The target is a phosphopantetheine-binding protein from Streptomyces, or possibly one domain of it: MDDRSLFTDAPAVPALDETEAAVVRLWEEALQVRPLGRDDNFFEMGGTSMLAVRICGGVERLLGFRPTADQVFDTDTLAEFAALVRAAAPVAAPALVRAA

The starting binder is an antibody Fv: VH: DVQLQESGPSLVKPSQTLSLTCSVTGDSIRSFRWSWIRKFPGNRLEYMGYVMPSGTAVYNPSLKSRISITRDTSKNQYYLDLNSVTTEDTATYYCANGVSYYWGQGTLVTVSA VL: DIVLTQSPATLSVTPGNSVSLSCRASQSVNLLVHWYQQKSHESPRLLIKYGVFSVSGIPSRFRGRGRGTRFRLSINSVETEDFGMYFCQQRFGGKYTFGGGTKLEIK

The predicted pose of the binder on its target:
């Protein structure tokens, strides 16, 4: 597990909700970098196509649907990715808030 | 569609502060990184810095002693302040989103006595 | 500081031919290079993100490749609309710097 300072001088900003917190944990496990935060970019923190696929599998395991790797690539921050995850989550998942 | 528009003075005197506004429509600035980039005469680009969704700014080290990037989420605007300008700060100033997919049209700022 | 060196400074090409523009970083920046086009009197336009990834709305004749210190932008079958300035930008470590640019002009 690598320290954040190897990748950026910017501080980690804490997750704002349960969806972001879950995504932070999935990204930290895949990237092997800690701490991560809502403002972080996947590629700038060491992301690869293989790690994006791993994250998508993690989302599927936790939330019951599988995002595409392109959805990881095309978002600028963890918070943006979490918003896509939140919007796609099943309506019967009250711990998740649809992005509006 | 996200649209960005720079506004501010076109002429600033040496030693003054250059202040620009970027107005954003089509999305909330709370959710993204927002940046300032400038182009000097002779086609050289310089990334100046950005403000993160948290409100934290990150600056080009060459400018960090005299640059400030801030935002007002209620107005959906973010700002550039560059202190103690010289004629070498004459450039076209652009606002852009974090990955620089969306750009403003640019505004020329001339620093002259 | 990471320095990006773009070459050549000017590239003259006949429309229909293919070209490759070079960007070399003074240290490894992994995949973290963007490519931009800027035509006269226009804002820069993002062509390629993070070394190799396509950008929505950009013609497929633009292709990026490379990692580490050596990056290239390829333009297959240059069209008259492609003439202008091309810049690389590195995004490693939160310190985003640009290369000096390559001017693509008609031969």
């Amino acid at each position: 597990m690598d320290d954040r300072s190897l990748f950026t001088d910017a501080p980690a900003v804490p997750a704002l909700d349960e969806t972001e917190a879950a995504v932070v944990r999935l990204w930290e496990e895949a990237l092997q970098v800690r701490p991560l935060g809502r403002d972080d970019n996947f590629f700038e923190m060491g992301g690869t196509s293989m790690l994006a696929v791993r994250i998508c599998g993690g989302v599927e395991r936790l939330l019951g649907f599988r995002p595409t790797a392109d959805q990881v690539f095309d978002t600028d921050t963890l918070a943006e990715f979490a918003a896509l995850v939140r919007a796609a989550a099943p309506v019967a998942a009250p711990a998740l808030v649809r992005a509006a | 569609d996200v649209q960005l528009q720079e506004s501010g003075p076109s002429l600033v005197k040496p030693s003054q502060t250059l202040s620009l506004t970027c107005s954003v429509t089509g999305d909330s600035i709370r959710s993204f990184r927002w940046s300032w980039i400038r182009k000097f005469p002779g086609n050289r680009l310089e990334y100046m810095g950005y403000v993160m969704p948290s409100g934290t700014a990150v600056y080009n080290p060459s400018l960090k002693s005299r640059i400030s990037i801030t935002r007002d989420t209620s107005k959906n605007q973010y700002y550039l302040d560059l202190n103690s300008v010289t004629t070498e700060d004459t450039a076209t100033y652009y606002c852009a989103n974090g990955v620089s997919y969306y750009w403003g049209q640019g505004t020329l700022v001339t620093v002259s006595a | 500081d990471i320095v990006l060196t773009q070459s050549p400074a000017t590239l003259s090409v006949t429309p229909g031919n293919s070209v490759s523009l070079s960007c070399r970083a003074s240290q490894s920046v992994n995949l973290l290079v963007h490519w931009y086009q800027q035509k006269s009197h226009e804002s820069p336009r993002l062509l390629i993100k993070y070394g190799v990834f396509s950008v929505s709305g950009i013609p497929s004749r633009f292709r990026g490749r490379g990692r580490g210190t050596r990056f290239r932008l390829s333009i297959n079958s240059v069209e008259t609309e492609d003439f202008g300035m091309y810049f690389c930008q590195q995004r490693f470590g939160g310190k985003y710097t640009f290369g000096g640019g390559t001017k693509l002009e008609i031969k």

The site is rich in acidic residues, including D39, E44, D74, D76 and E80, and also presents the aromatic rings of F43 and F73. Binder residues are labelled heavy-chain or light-chain and numbered sequentially along each chain, without an antibody numbering scheme; unlabelled residues belong to the target. All structures and binding effects described here are computed, and none has been measured.

What happens with heavy-chain S to T at position 31, in CDR-H1? The substitution is predicted to be neutral, so the parent sequence, the best design so far, stays. Serine only grazes T77 and E80, whereas threonine rests against E80 and makes a backbone hydrogen bond to T77. These additions apparently count for little.

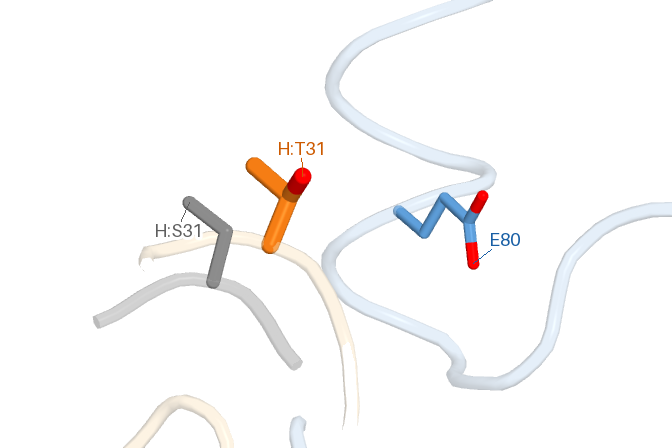
Heavy-chain S to T at position 31 beside E80, with the old side chain gray, the new one orange and the target blue. Dashes in these pictures mark polar contacts in a single prediction; the description keeps to bonds found in a majority of the models.

How does light-chain L to K at position 32, in CDR-L1, fare? The modelled interface deteriorates sharply. Leucine lies against F43 and E44, but the lysine variant cannot be placed reliably on the target, so its contacts are unknown. Losing a branched, nonpolar partner for F43 may be the cost.

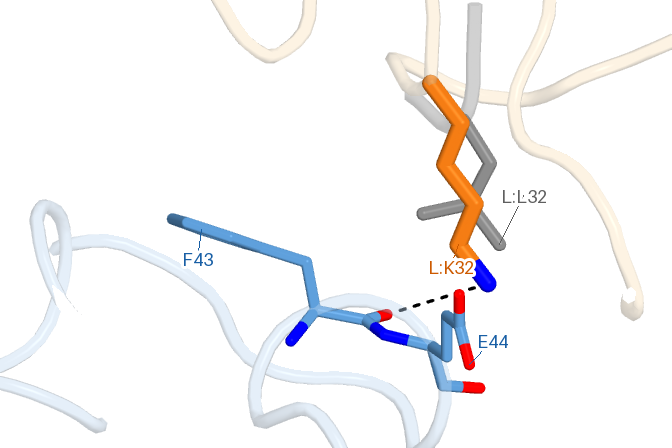
Light-chain L to K at position 32, with F43 and E44.

What about heavy-chain G to R at position 98, in CDR-H3? This is predicted to be strongly deleterious. Glycine just brushes D76, and with arginine no trustworthy binding arrangement emerges. Despite the nearby negative charge, the loop may lack room for a long side chain or need glycine's backbone freedom.

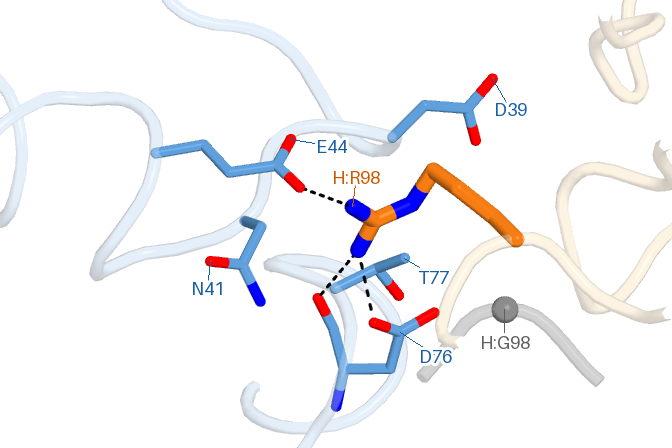
Heavy-chain G to R at position 98, with D39, N41, E44, D76 and T77.

What follows from light-chain F to R at position 53, in CDR-L2? The modelled interface is essentially unchanged, and the parent sequence stands. Phenylalanine touches both F43 and F73; arginine keeps F73 and hydrogen-bonds to S49. Elsewhere, heavy-chain S54 loses its hydrogen bonds to D39, so gains and losses may cancel.

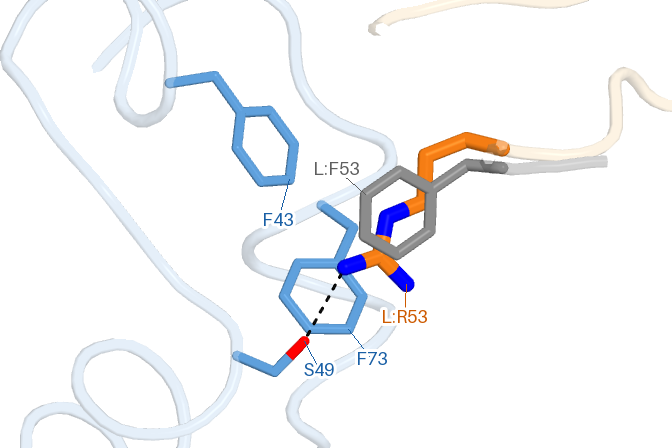
Light-chain F to R at position 53, with F43, S49 and F73.

And heavy-chain V to L at position 99, in CDR-H3? The modelled interface improves greatly, and this variant becomes the parent sequence. Valine packs only against D76, while leucine, one carbon longer, spans D74, T75 and D76. Heavy-chain S31 also settles against T77, A79 and E80. A closer fit seems to outweigh the loss of a salt bridge between light-chain R91 and E44.

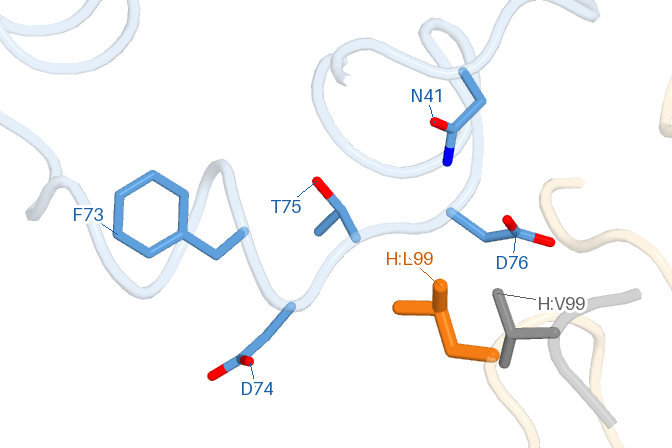
Heavy-chain V to L at position 99, with D74, T75 and D76 among the residues drawn.

What comes of two light-chain substitutions together, F to I at position 53 and G to R at position 93, in CDR-L3? The pair is predicted to be beneficial, and both enter the parent sequence. Isoleucine preserves the packing on F43 and F73. Where glycine scarcely reaches F7, arginine lies along F7 and T8, hydrogen-bonds to the backbone of S5 and L6, and forms a salt bridge with D9. That extra reach is a plausible explanation, but neither substitution is tested alone.

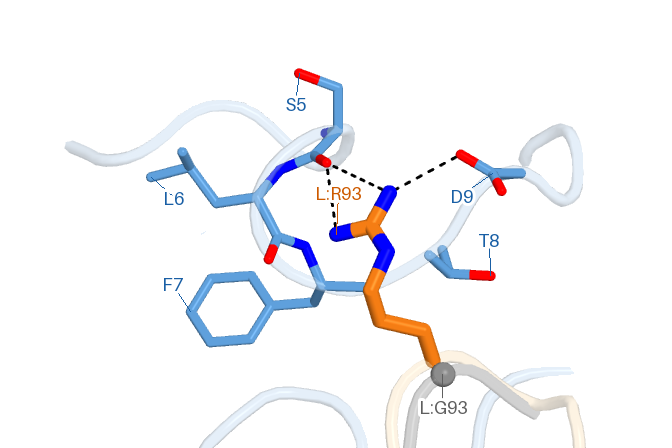
Light-chain G to R at position 93, with the target stretch from S5 to D9.

How about heavy-chain R to M at position 33, in CDR-H1, with light-chain R to K at position 93? The modelled interface deteriorates, and neither is kept. Heavy-chain R33 forms a salt bridge with E44, hydrogen-bonds to the D39 backbone and touches D76 and T77; uncharged methionine retains only D76. The light-chain lysine holds S5 and F7 but lets go of L6, T8 and D9. This variant alone cannot divide the blame.

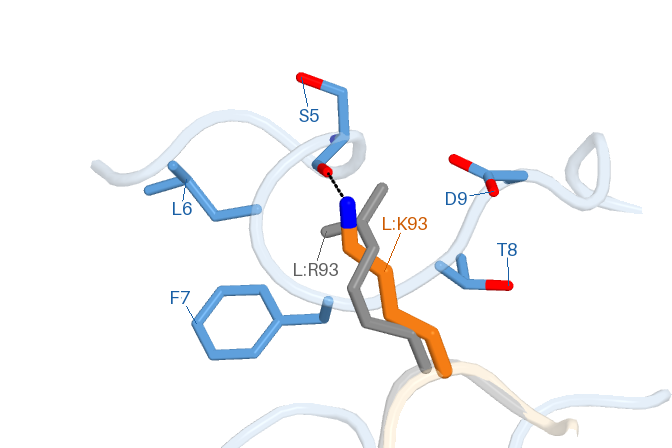
Light-chain R to K at position 93, with S5, L6, F7, T8 and D9.

What does heavy-chain F to W at position 32, in CDR-H1, do? The prediction is neutral, and phenylalanine stays. Both rings pack against E80, and the larger one finds no additional partner.

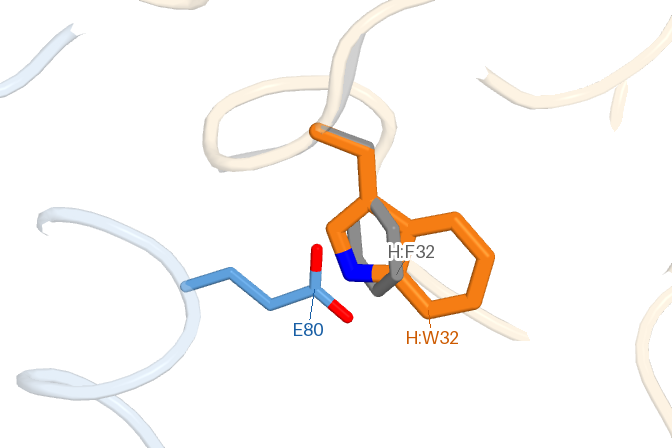
Heavy-chain F to W at position 32, beside E80.

What is the effect of heavy-chain S to D at position 54, in CDR-H2? It is predicted to be highly deleterious. Serine touches V13 and hydrogen-bonds to D39 through both side-chain and backbone interactions. Aspartate still touches V13, but loses those bonds and brings its negative charge close to that of D39. Repulsion in place of hydrogen bonding probably explains the result.

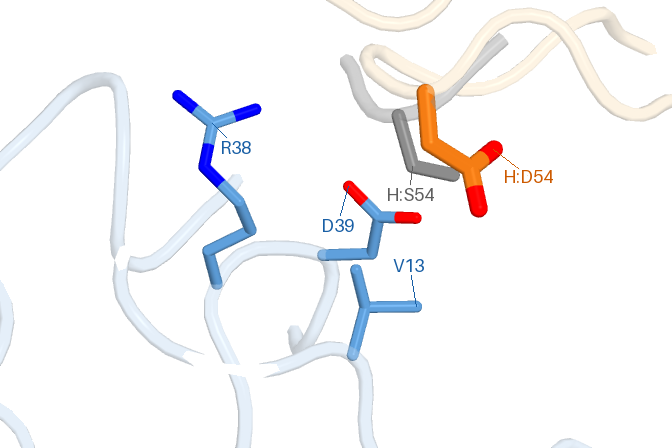
Heavy-chain S to D at position 54, with V13, R38 and D39.

Where does light-chain Y to D at position 50, in CDR-L2, lead? Here the modelled interface deteriorates severely. Tyrosine hydrogen-bonds to N41 and packs against F43, whereas the shorter aspartate keeps only the F43 contact. New salt bridges from light-chain R91 to E44 and D76 do not compensate, suggesting that the ring and hydroxyl suit this spot much better than a carboxylate.

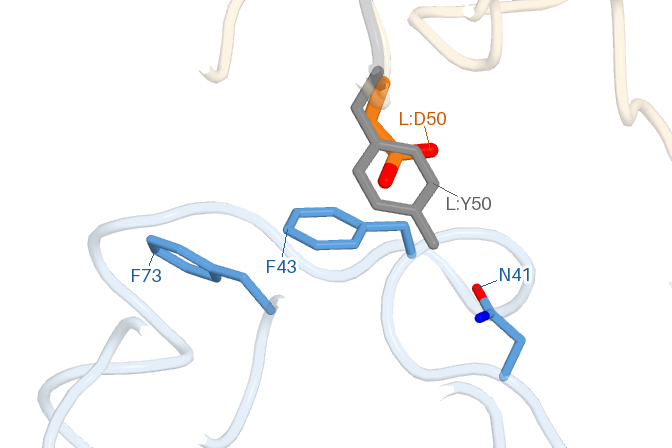
Light-chain Y to D at position 50, with N41, F43 and F73.

What if light-chain L changes to T at position 32? A large deterioration is predicted. Threonine keeps leucine's contact with E44 but no longer reaches F43, and some heavy-chain contacts with D39, A79 and E80 also disappear. Taken with the lysine variant, this suggests that the position needs nonpolar bulk against F43.

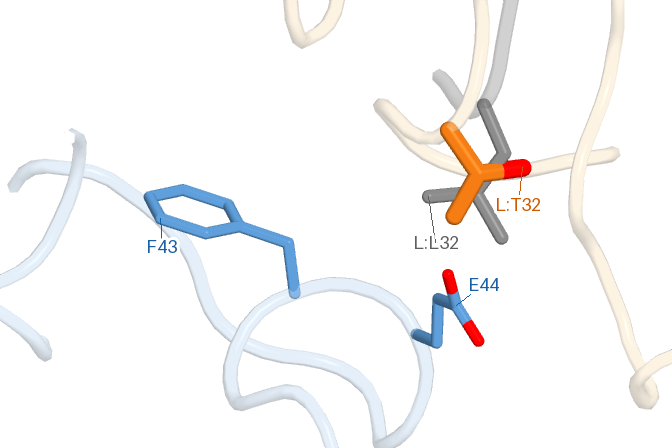
Light-chain L to T at position 32, with F43 and E44.

How does light-chain R to K at position 93 behave by itself? It is predicted to be neutral, and arginine remains. Lysine loses the D9 salt bridge and the T8 contact, but still hydrogen-bonds to the S5 backbone and lies against L6 and F7. The salt bridge therefore looks dispensable, and the earlier double variant probably suffered from the loss of heavy-chain R33.

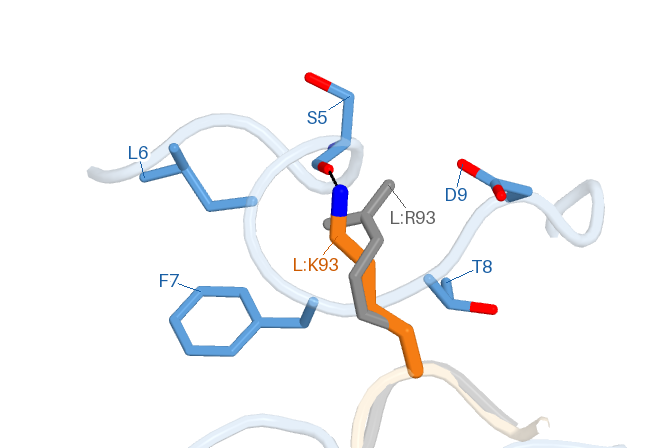
Light-chain R to K at position 93 as a single substitution, with S5 through D9.

What happens with heavy-chain S to D at position 31? The modelled interface improves, and aspartate joins the parent sequence. It keeps serine's contacts with T77, A79 and E80 and adds a salt bridge to R38, while heavy-chain Y101 gains packing on D74. Pairing with R38, which neutral threonine could not do, seems to outweigh the like charge of nearby E20.

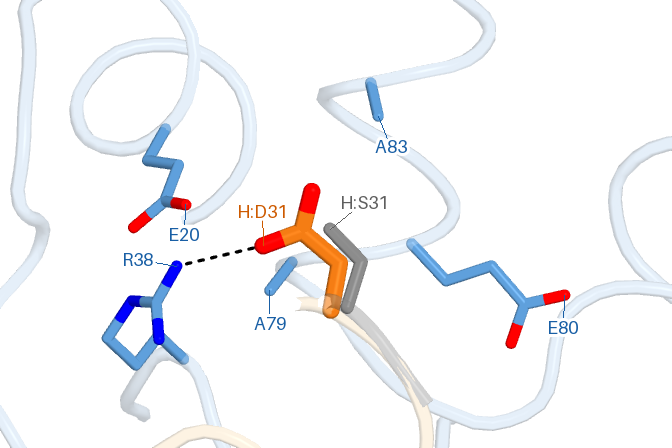
Heavy-chain S to D at position 31, with E20, R38, A79, E80 and A83.

And heavy-chain F to Y at position 32? The modelled interface holds steady, leaving the parent sequence as it is. Tyrosine rests on E80 just as phenylalanine does, and its hydroxyl adds no bond. All three aromatic side chains appear interchangeable here.

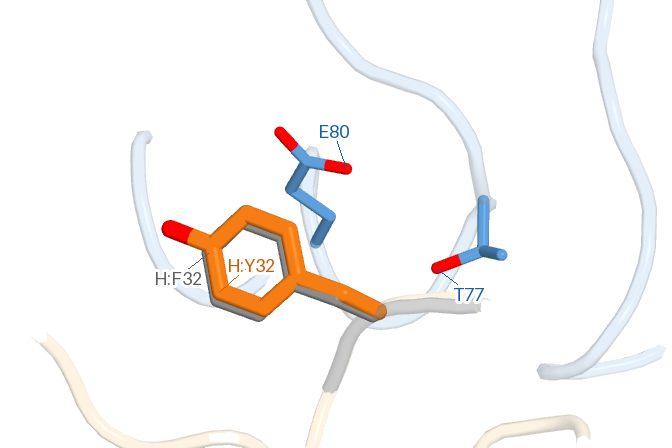
Heavy-chain F to Y at position 32, with T77 and E80.

What results from heavy-chain Y to E at position 101, in CDR-H3, together with light-chain I to N at position 53? The combination is predicted to be neutral and is not carried forward. Tyrosine's hydrogen bond and packing with D74 give way to a like-charge approach, and asparagine only skims F43 and F73, where isoleucine packs. Heavy-chain R33 gains a salt bridge with D76 and light-chain Y50 a hydrogen bond to E44. These may offset the losses, though the contacts do not clearly explain the result.

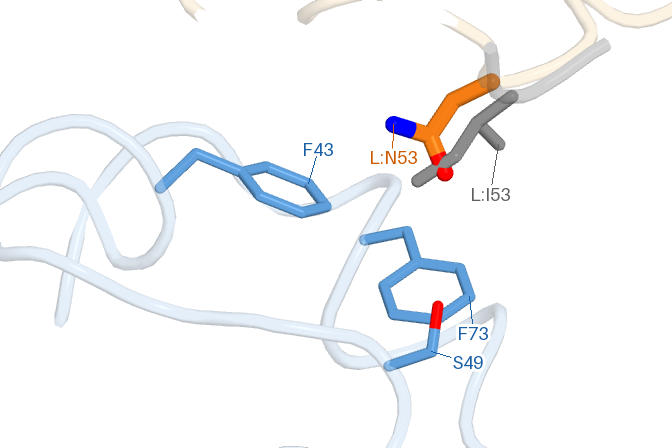
Light-chain I to N at position 53, with F43, S49 and F73.

The best design overall carries heavy-chain D31 and L99 with light-chain I53 and R93. Its interface is modelled with confidence and predicted to be far better than the starting one.

Its sequence is: VH: DVQLQESGPSLVKPSQTLSLTCSVTGDSIRDFRWSWIRKFPGNRLEYMGYVMPSGTAVYNPSLKSRISITRDTSKNQYYLDLNSVTTEDTATYYCANGLSYYWGQGTLVTVSA VL: DIVLTQSPATLSVTPGNSVSLSCRASQSVNLLVHWYQQKSHESPRLLIKYGVISVSGIPSRFRGRGRGTRFRLSINSVETEDFGMYFCQQRFRGKYTFGGGTKLEIK

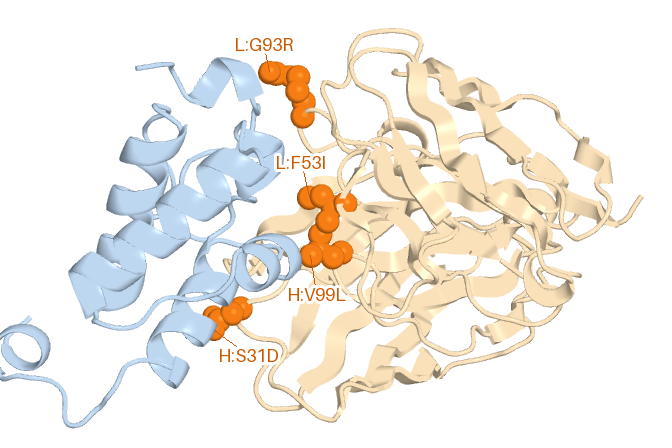
The final complex, with the target pale blue, the binder pale orange and the side chains that differ from the start as orange spheres.

What does this target want from a binder? The predictions favor leucine at heavy-chain 99 to cover D74 through D76, leucine at light-chain 32 against F43, and tyrosine at light-chain 50 to engage both F43 and N41. They also favor charges matched to their immediate neighbors, with aspartate at heavy-chain 31 facing R38 and, by inference, arginine at heavy-chain 33 facing E44. Heavy-chain 54 is well served by serine's small hydrogen-bonding side chain beside D39. Arginine or lysine at light-chain 93 reaches the target's N-terminal stretch, while heavy-chain 32 accepts any of the aromatics tried and light-chain 53 appears tolerant.

The predictions disfavor an acid at heavy-chain 54 or light-chain 50, a small polar or charged side chain at light-chain 32, and arginine in place of heavy-chain G98. Although the site is acidic, added positive charge is no general remedy in these models, where fit and the local partner seem to matter more.